# Fitting a minibinder to a bacterial DUF2188 domain

The site on this bacterial DUF2188 domain-containing protein poses a mixed chemical problem. Its strands present valines among histidines and charged groups, while its loops are rich in glycine and amide side chains. A binder has to cover the nonpolar patches while leaving the polar groups with partners or access to water.

Target sequence: MAKKTSSSKGNTRHVVPHSDGWANKKGGAERASSVYSTKREAEAAAREQSKREGSELVVHGQNGQIQRKDSHGNDPRNIKG

Starting design, an 88-residue minibinder: QNPYGFPYNPAFAWLYNPEVYEEQRREFARNHANLPPEEAEREFRAIVERARRMLESGKYSFQEVGAYIAERKVELYERGMALAAARQ

Co-folded model of the target and the binder:
């Protein structure tokens, strides 16, 4: 079938546990964008980056479960003034 | 509720407590609905089995076990999104 040209790697950004603390990681990436000692720091970085990307922020708990998803009002009418 | 005496952390109780396990299984199925259902079920059970083994071995920190679970969930989520895109 004809190839899909979309960049459809999910367009998500995740906050996940990491052996060195907590990671800010783009969905589909092998490596974290940044790693912090606290979840709060990782979430702040991920949130800022997801707003610029228009990606969905997905926050995981210590046990790996998804706790929260935040589209940041990822409505085309709403995301860029 | 840990009959084998390995270190207990309530964040991981869902791996053993049937009610919380089922809640997590349903959430996983919902978040991974783009995967074939049999694959999603199989992958979820595999995650649980390996996470239990990691905890019970005593060789992994809670952060490392959580990282494993999260990494698998992210990977499967992205696989589902790719499958959905390919079907269009």
């Amino acid at each position: 079938m004809a190839k899909k040209t979309s960049s459809s790697k999910g367009n998500t950004r995740h906050v996940v546990p990491h052996s060195d603390g907590w990671a800010n990681k783009k969905g589909g990436a092998e490596r974290a964008s940044s790693v912090y000692s606290t979840k709060r720091e990782a979430e702040a970085a991920a949130r800022e980056q997801s707003k610029r990307e228009g990606s969905e922020l997905v926050v995981h708990g210590q046990n790996g479960q998804i706790q929260r998803k935040d589209s940041h009002g990822n409505d085309p009418r709403n995301i860029k003034g | 509720q840990n009959p084998y005496g390995f270190p207990y952390n309530p964040a991981f109780a869902w791996l053993y407590n049937p009610e919380v396990y089922e809640e997590q299984r349903r959430e996983f199925a919902r978040n991974h609905a783009n995967l074939p259902p049999e694959e999603a079920e199989r992958e979820f059970r595999a995650i649980v089995e390996r996470a239990r083994r990691m905890l019970e071995s005593g060789k992994y920190s809670f952060q490392e076990v959580g990282a494993y679970i999260a990494e698998r969930k992210v990977e499967l989520y992205e696989r589902g999104m790719a499958l959905a895109a390919a079907r269009q």

All structures here are predictions, and the binding outcomes are computed from them, not measured. Each trial makes one substitution in the parent, the best design up to that point.

## The binder's helices

Problem: In helix 3, binder Lys73 only grazes target Gly64 and Gln65. What does glutamine in place of Lys73 do?

Solution: It is predicted to boost binding greatly, and this variant becomes the parent. Gln73 packs against target Gln65 and hydrogen-bonds to it. Binder Tyr77 gains contact with target Val58 and Ile66, while binder Ala67 leaves target Pro17. A shorter, neutral amide that can both donate and accept hydrogen bonds probably suits this loop better than lysine does.

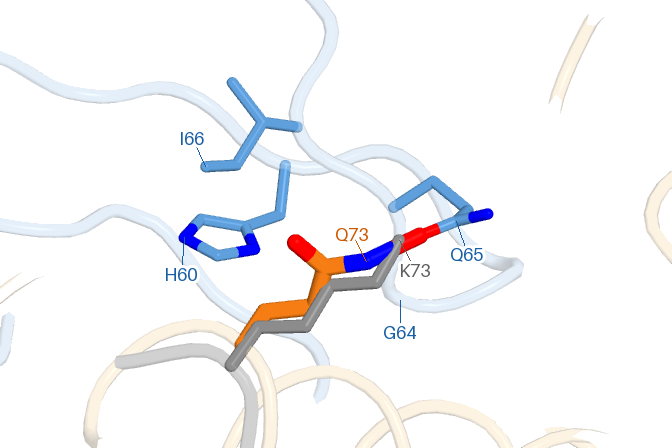
Glutamine (orange, the new side chain) in place of binder Lys73 (gray, the old), with target His60, Gly64, Gln65 and Ile66 in blue. Each close-up shows one of several predicted models, with close polar atoms joined by dashes; the text counts only contacts that most of the models share.

Problem: Binder Glu19, in helix 1, has no lasting contact with the target. How does alanine in place of Glu19 fare?

Solution: The substitution is predicted to be harmless but no help, so the parent stays. Ala19 also makes no steady contact, which probably explains why the lost charge matters little. Binder Tyr77 slips off target Val58 without evident cost.

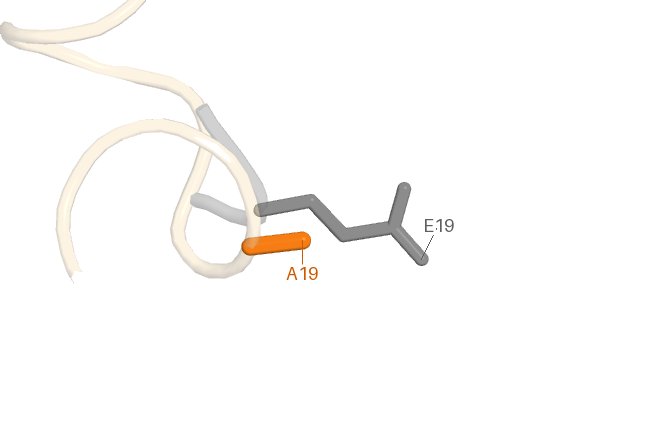
Alanine in place of binder Glu19, with no target residue near enough to draw.

Problem: Binder Ala70, in helix 3, rests against target Val16, His60 and Gly64. What follows from glycine in place of Ala70?

Solution: Predicted affinity holds about level, and alanine is kept. Gly70 only brushes those residues. Binder Ala67 and Tyr77 pick up target His18 and His14, respectively, while binder Gln63 loses its hydrogen bond to target Gln62 and binder Glu64 leaves target Ser19. The methyl group appears dispensable, perhaps because these shifts balance out.

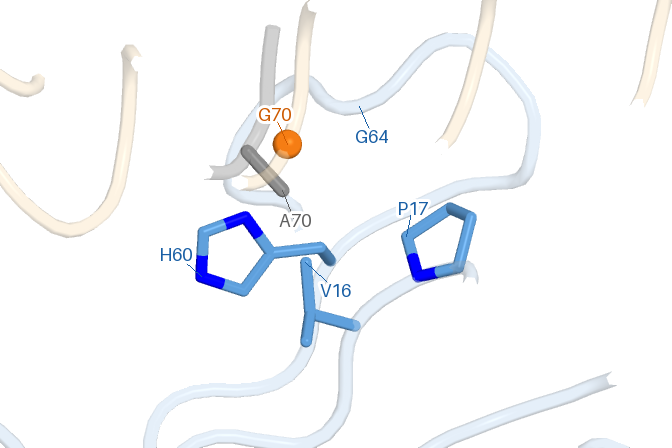
Glycine in place of binder Ala70, with target Val16, Pro17, His60 and Gly64.

Problem: Binder Phe28, in helix 1, lightly touches target Gln65. Does methionine in place of Phe28 matter?

Solution: Predicted binding hardly changes, and the parent stands. Met28 has no steady target contact, suggesting that the ring's glancing touch contributes little.

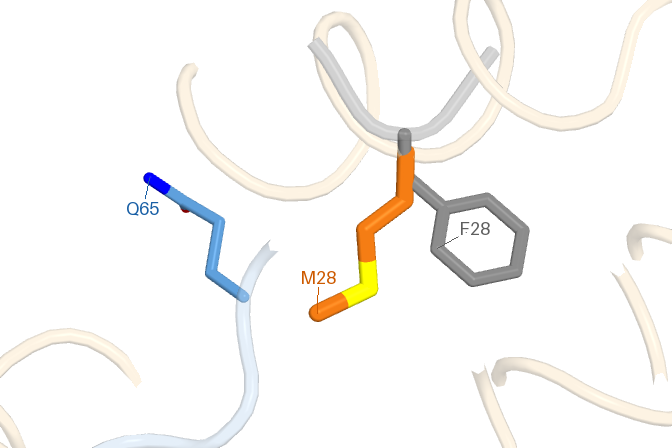
Methionine in place of binder Phe28, with target Gln65.

## Helix 3 opposite target His60

Problem: The methyl group of binder Ala70 meets target Val16, His60 and Gly64. What about lysine in place of Ala70?

Solution: Predicted affinity falls sharply, and lysine is dropped. The complex has no reliable modelled arrangement, so new contacts cannot be read. A long, charged chain probably finds neither room nor enough water here.

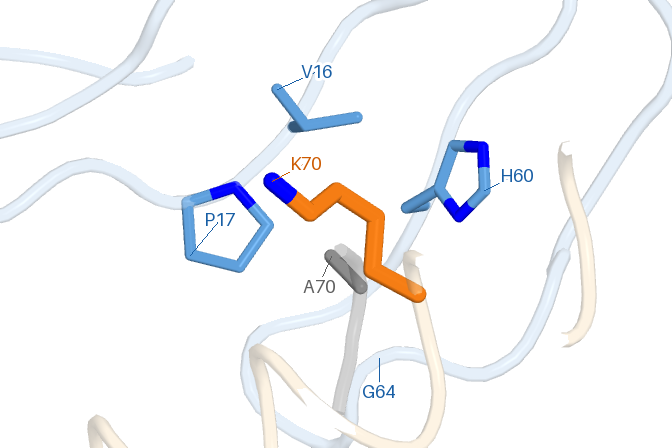
Lysine in place of binder Ala70, with target Val16, Pro17, His60 and Gly64.

Problem: Against that same patch, how does asparagine in place of binder Ala70 behave?

Solution: It is predicted to weaken binding severely and is set aside. Asn70 hydrogen-bonds to target His60 and packs against it and Gly64, while binder Gln73 reaches target Ile66. However, binder Asn9 and Phe12 lose target Gln62, and binder Gln63 loses its hydrogen bond to the backbone of target Gly21. Accommodating the amide seems to disturb more than its new bond repays.

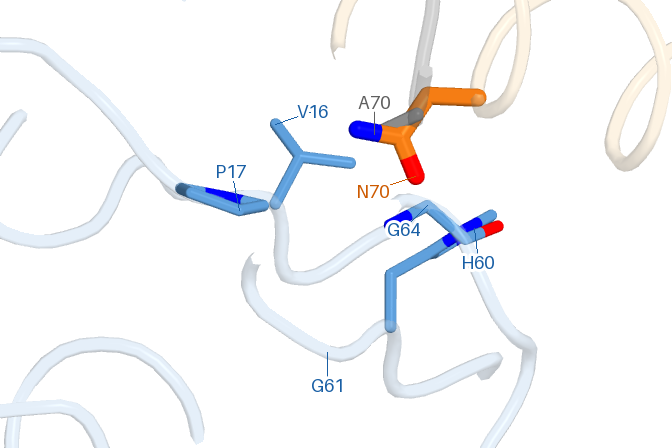
Asparagine in place of binder Ala70, with target Val16, Pro17, His60, Gly61 and Gly64.

## The binder's N-terminal loop and helix 1

Problem: Binder Ala11, in the loop, forms a backbone hydrogen bond to target Asn63. What is the effect of serine in place of Ala11?

Solution: Serine is predicted to diminish binding, so alanine remains. Ser11 packs against and hydrogen-bonds to target Gln62, but the backbone bond to target Asn63 is gone. The hydroxyl may draw the loop into a less favorable fit.

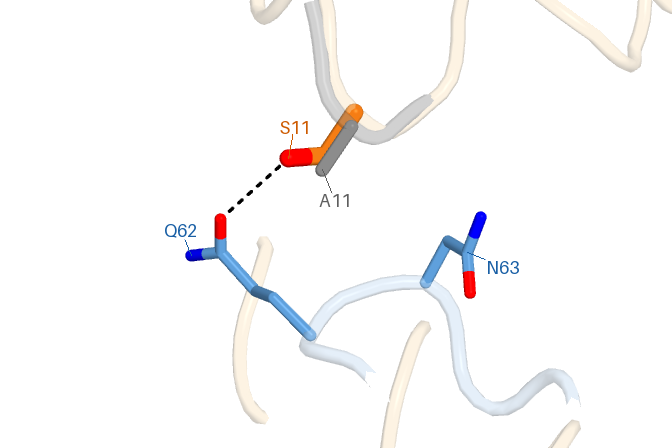
Serine in place of binder Ala11, with target Gln62 and Asn63.

Problem: The ring of binder Phe28 skims target Gln65. What happens with alanine in place of Phe28?

Solution: Predicted affinity is about the same, and the parent is retained. Ala28 makes no lasting target contact. Binder Phe44 now meets target Gln65 and binder Ala70 meets target Pro17, while binder Asn9 loses its hydrogen bond to target Gln62. As with methionine, the ring seems unnecessary for the interface.

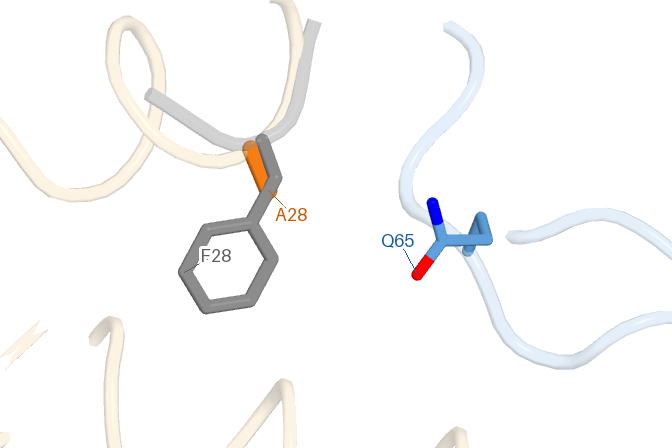
Alanine in place of binder Phe28, with target Gln65.

## Helix 3 opposite target Val16 and Gly64

Problem: Binder Ala70 lies against target Val16 and Gly64 as well as the polar His60. What does aspartate in place of Ala70 bring?

Solution: It is predicted to be very harmful and is not kept. No trustworthy bound arrangement emerges. Burying a carboxylate is likely costly, although the result with neutral asparagine suggests that size also matters.

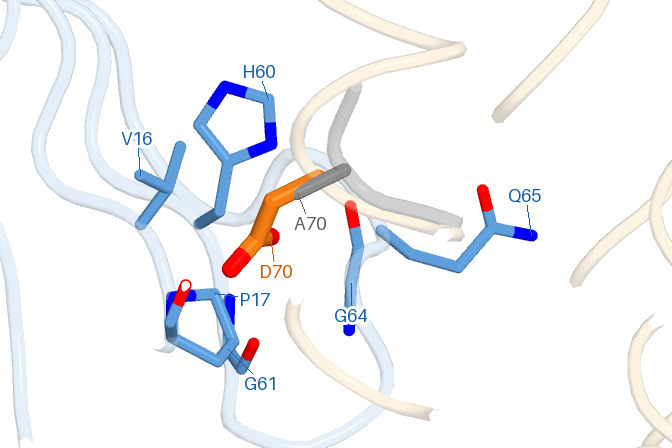
Aspartate in place of binder Ala70, laid onto the parent's pose, with target Val16, Pro17, His60, Gly61, Gly64 and Gln65.

Problem: One of binder Ala70's partners, target Val16, is hydrophobic. How does leucine in place of Ala70 do?

Solution: Predicted affinity drops steeply, so the parent stays. The binder has no dependable modelled placement. Since leucine carries no charge or polar group, crowding is the likeliest cause.

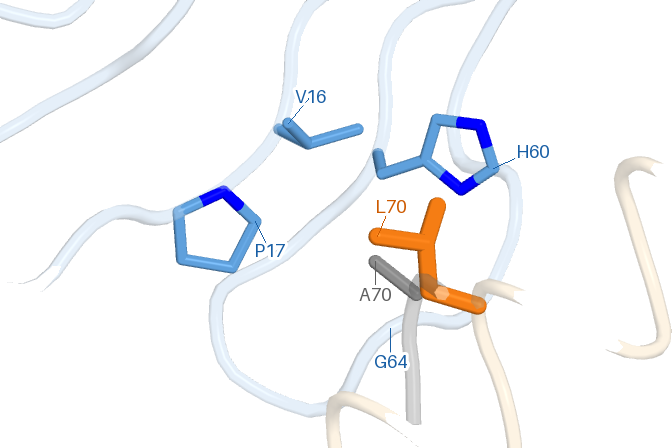
Leucine in place of binder Ala70, with target Val16, Pro17, His60 and Gly64.

Problem: Isoleucine branches closer to the backbone than leucine. Facing the same target residues, what comes of isoleucine in place of binder Ala70?

Solution: This too is predicted to diminish binding greatly and is discarded. Its placement is again uncertain. Every tested residue larger than alanine fares badly here, which suggests that the helix must lie very close to the target.

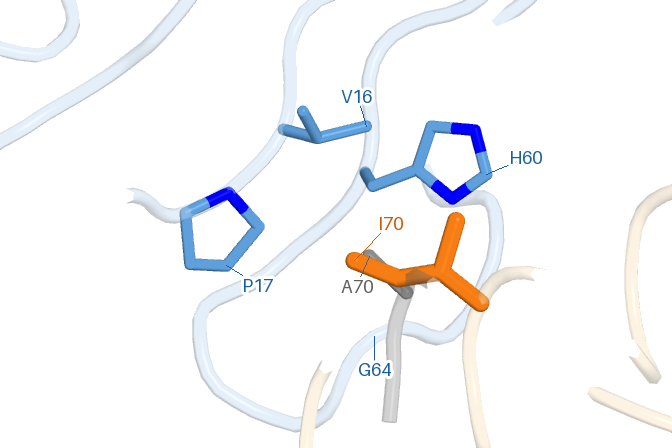
Isoleucine in place of binder Ala70, with target Val16, Pro17, His60 and Gly64.

## Contacts with target Gln62, Ile66 and Lys69

Problem: Binder Phe62, in helix 3, makes only faint contact with target Gln62. What changes with tyrosine in place of Phe62?

Solution: Predicted binding is essentially unchanged, and phenylalanine stays. Tyr62 touches target Gln62 just as faintly, and binder Ala70 adds contact with target Pro17. The hydroxyl apparently finds no partner on the target.

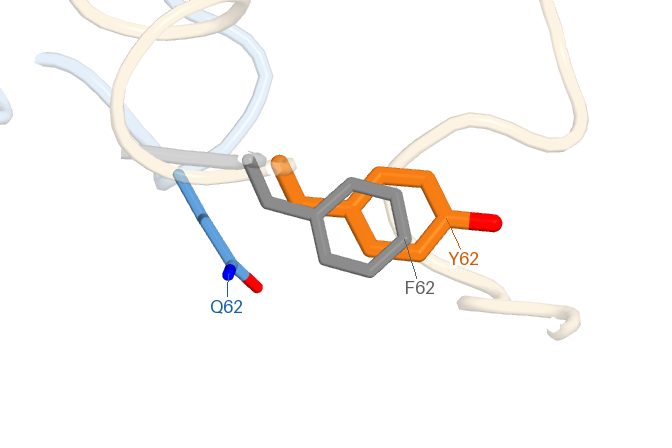
Tyrosine in place of binder Phe62, with target Gln62.

Problem: Binder Asn31, in helix 1, packs against target Ile66 and hydrogen-bonds to target Lys69. What is the result of leucine in place of Asn31?

Solution: The substitution is predicted to be neutral and is not carried forward. Leu31 keeps the Ile66 contact but cannot bond to the lysine. Binder Met81 gains target Thr12, and binder Tyr77 loses target Val58. The missing bond may be worth little, or nonpolar packing may offset it.

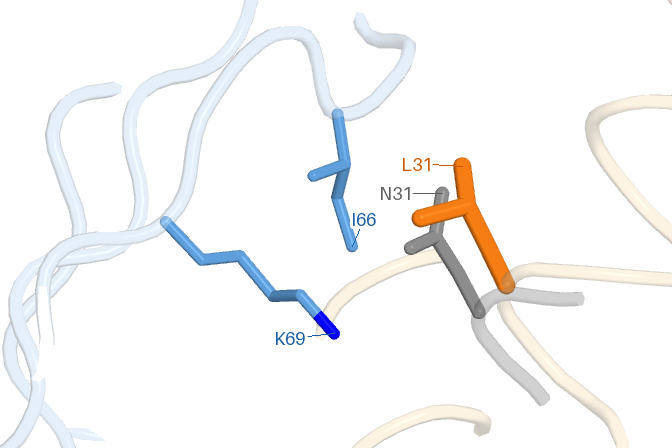
Leucine in place of binder Asn31, with target Ile66 and Lys69.

Problem: Binder Tyr77, in helix 3, lies against target Thr12, Val58, Ile66 and Lys69 and hydrogen-bonds to target Glu56. How does phenylalanine in place of Tyr77 compare?

Solution: It is predicted to weaken binding, so tyrosine is kept. Phe77 still meets target Thr12, Ile66 and Lys69 but loses Glu56 and Val58. The Val58 contact has lapsed harmlessly in other trials, so the hydroxyl's bond to Glu56 is probably the important loss.

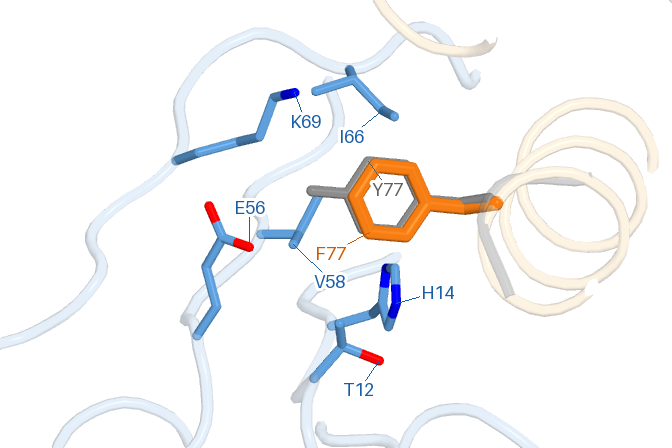
Phenylalanine in place of binder Tyr77, with target Thr12, His14, Glu56, Val58, Ile66 and Lys69.

## Where the two loops meet

Problem: Binder Trp14, in the loop, packs against target Asn63 and Gln65. What does phenylalanine in place of Trp14 do?

Solution: Predicted affinity rises, and this variant becomes the parent. Phe14 keeps both partners. Binder Asn31 trades its hydrogen bond to target Lys69 for one to the backbone of target Ile66. Binder Ala67 gains target His18, binder Ala70 exchanges target His60 for Pro17, and binder Gln63 loses its bond to target Gln62. The smaller ring may let the binder settle better, though its own contacts do not explain the gain.

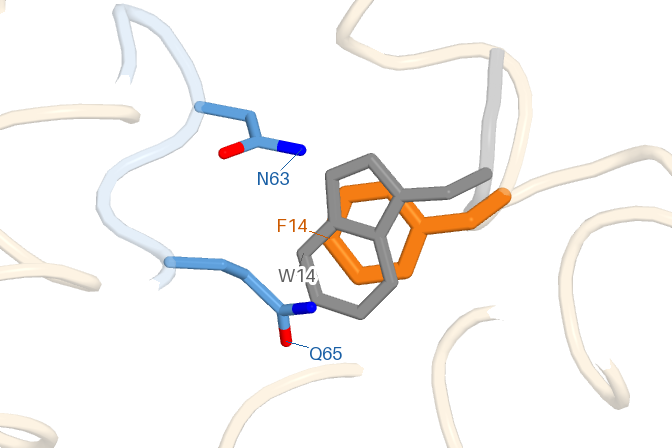
Phenylalanine in place of binder Trp14, with target Asn63 and Gln65.

Problem: Binder Asn9, also in the loop, now only brushes target Gln62. What follows from aspartate in place of Asn9?

Solution: The substitution is predicted to leave binding much as it is, and the parent stands. Asp9 remains marginal, which probably explains why its charge is tolerated. Binder Gln24 gains a backbone hydrogen bond to target Gln65 as binder Gln73 loses its own bond there.

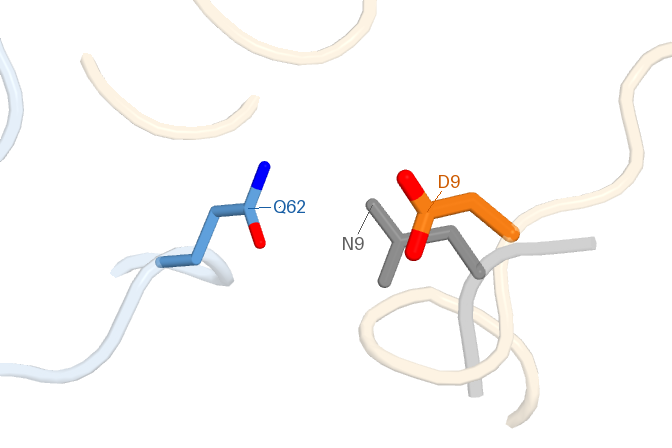
Aspartate in place of binder Asn9, with target Gln62.

## The whole interface

The best design carries glutamine in place of Lys73 and phenylalanine in place of Trp14. It is predicted to bind far better than the starting design, with a confidently modelled interface.

Final sequence: QNPYGFPYNPAFAFLYNPEVYEEQRREFARNHANLPPEEAEREFRAIVERARRMLESGKYSFQEVGAYIAERQVELYERGMALAAARQ

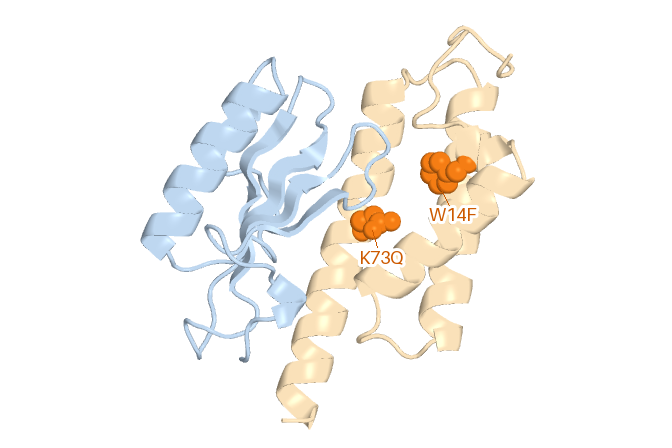
The final complex, with the target pale blue, the binder pale orange and the side chains that differ from the start as orange spheres.

The predictions favor a binder that lays helix 3 closely along the target. Binder position 70 needs alanine or glycine, with larger residues avoided whether charged, polar or hydrophobic. Position 73 favors glutamine over lysine beside target Gln65, and position 77 favors tyrosine, whose hydroxyl reaches target Glu56. Binder Gln63, Ile69, Val74 and Glu78 also line the modelled interface but are untested.

In the binder's loop, the predictions favor phenylalanine over tryptophan at position 14, and alanine over serine at position 11, preserving the backbone bond to target Asn63. Binder positions 9, 19, 28, 31 and 62 tolerate the substitutions tried without clear gain. Above all, avoid adding a hydrogen bond at the expense of the fit around it.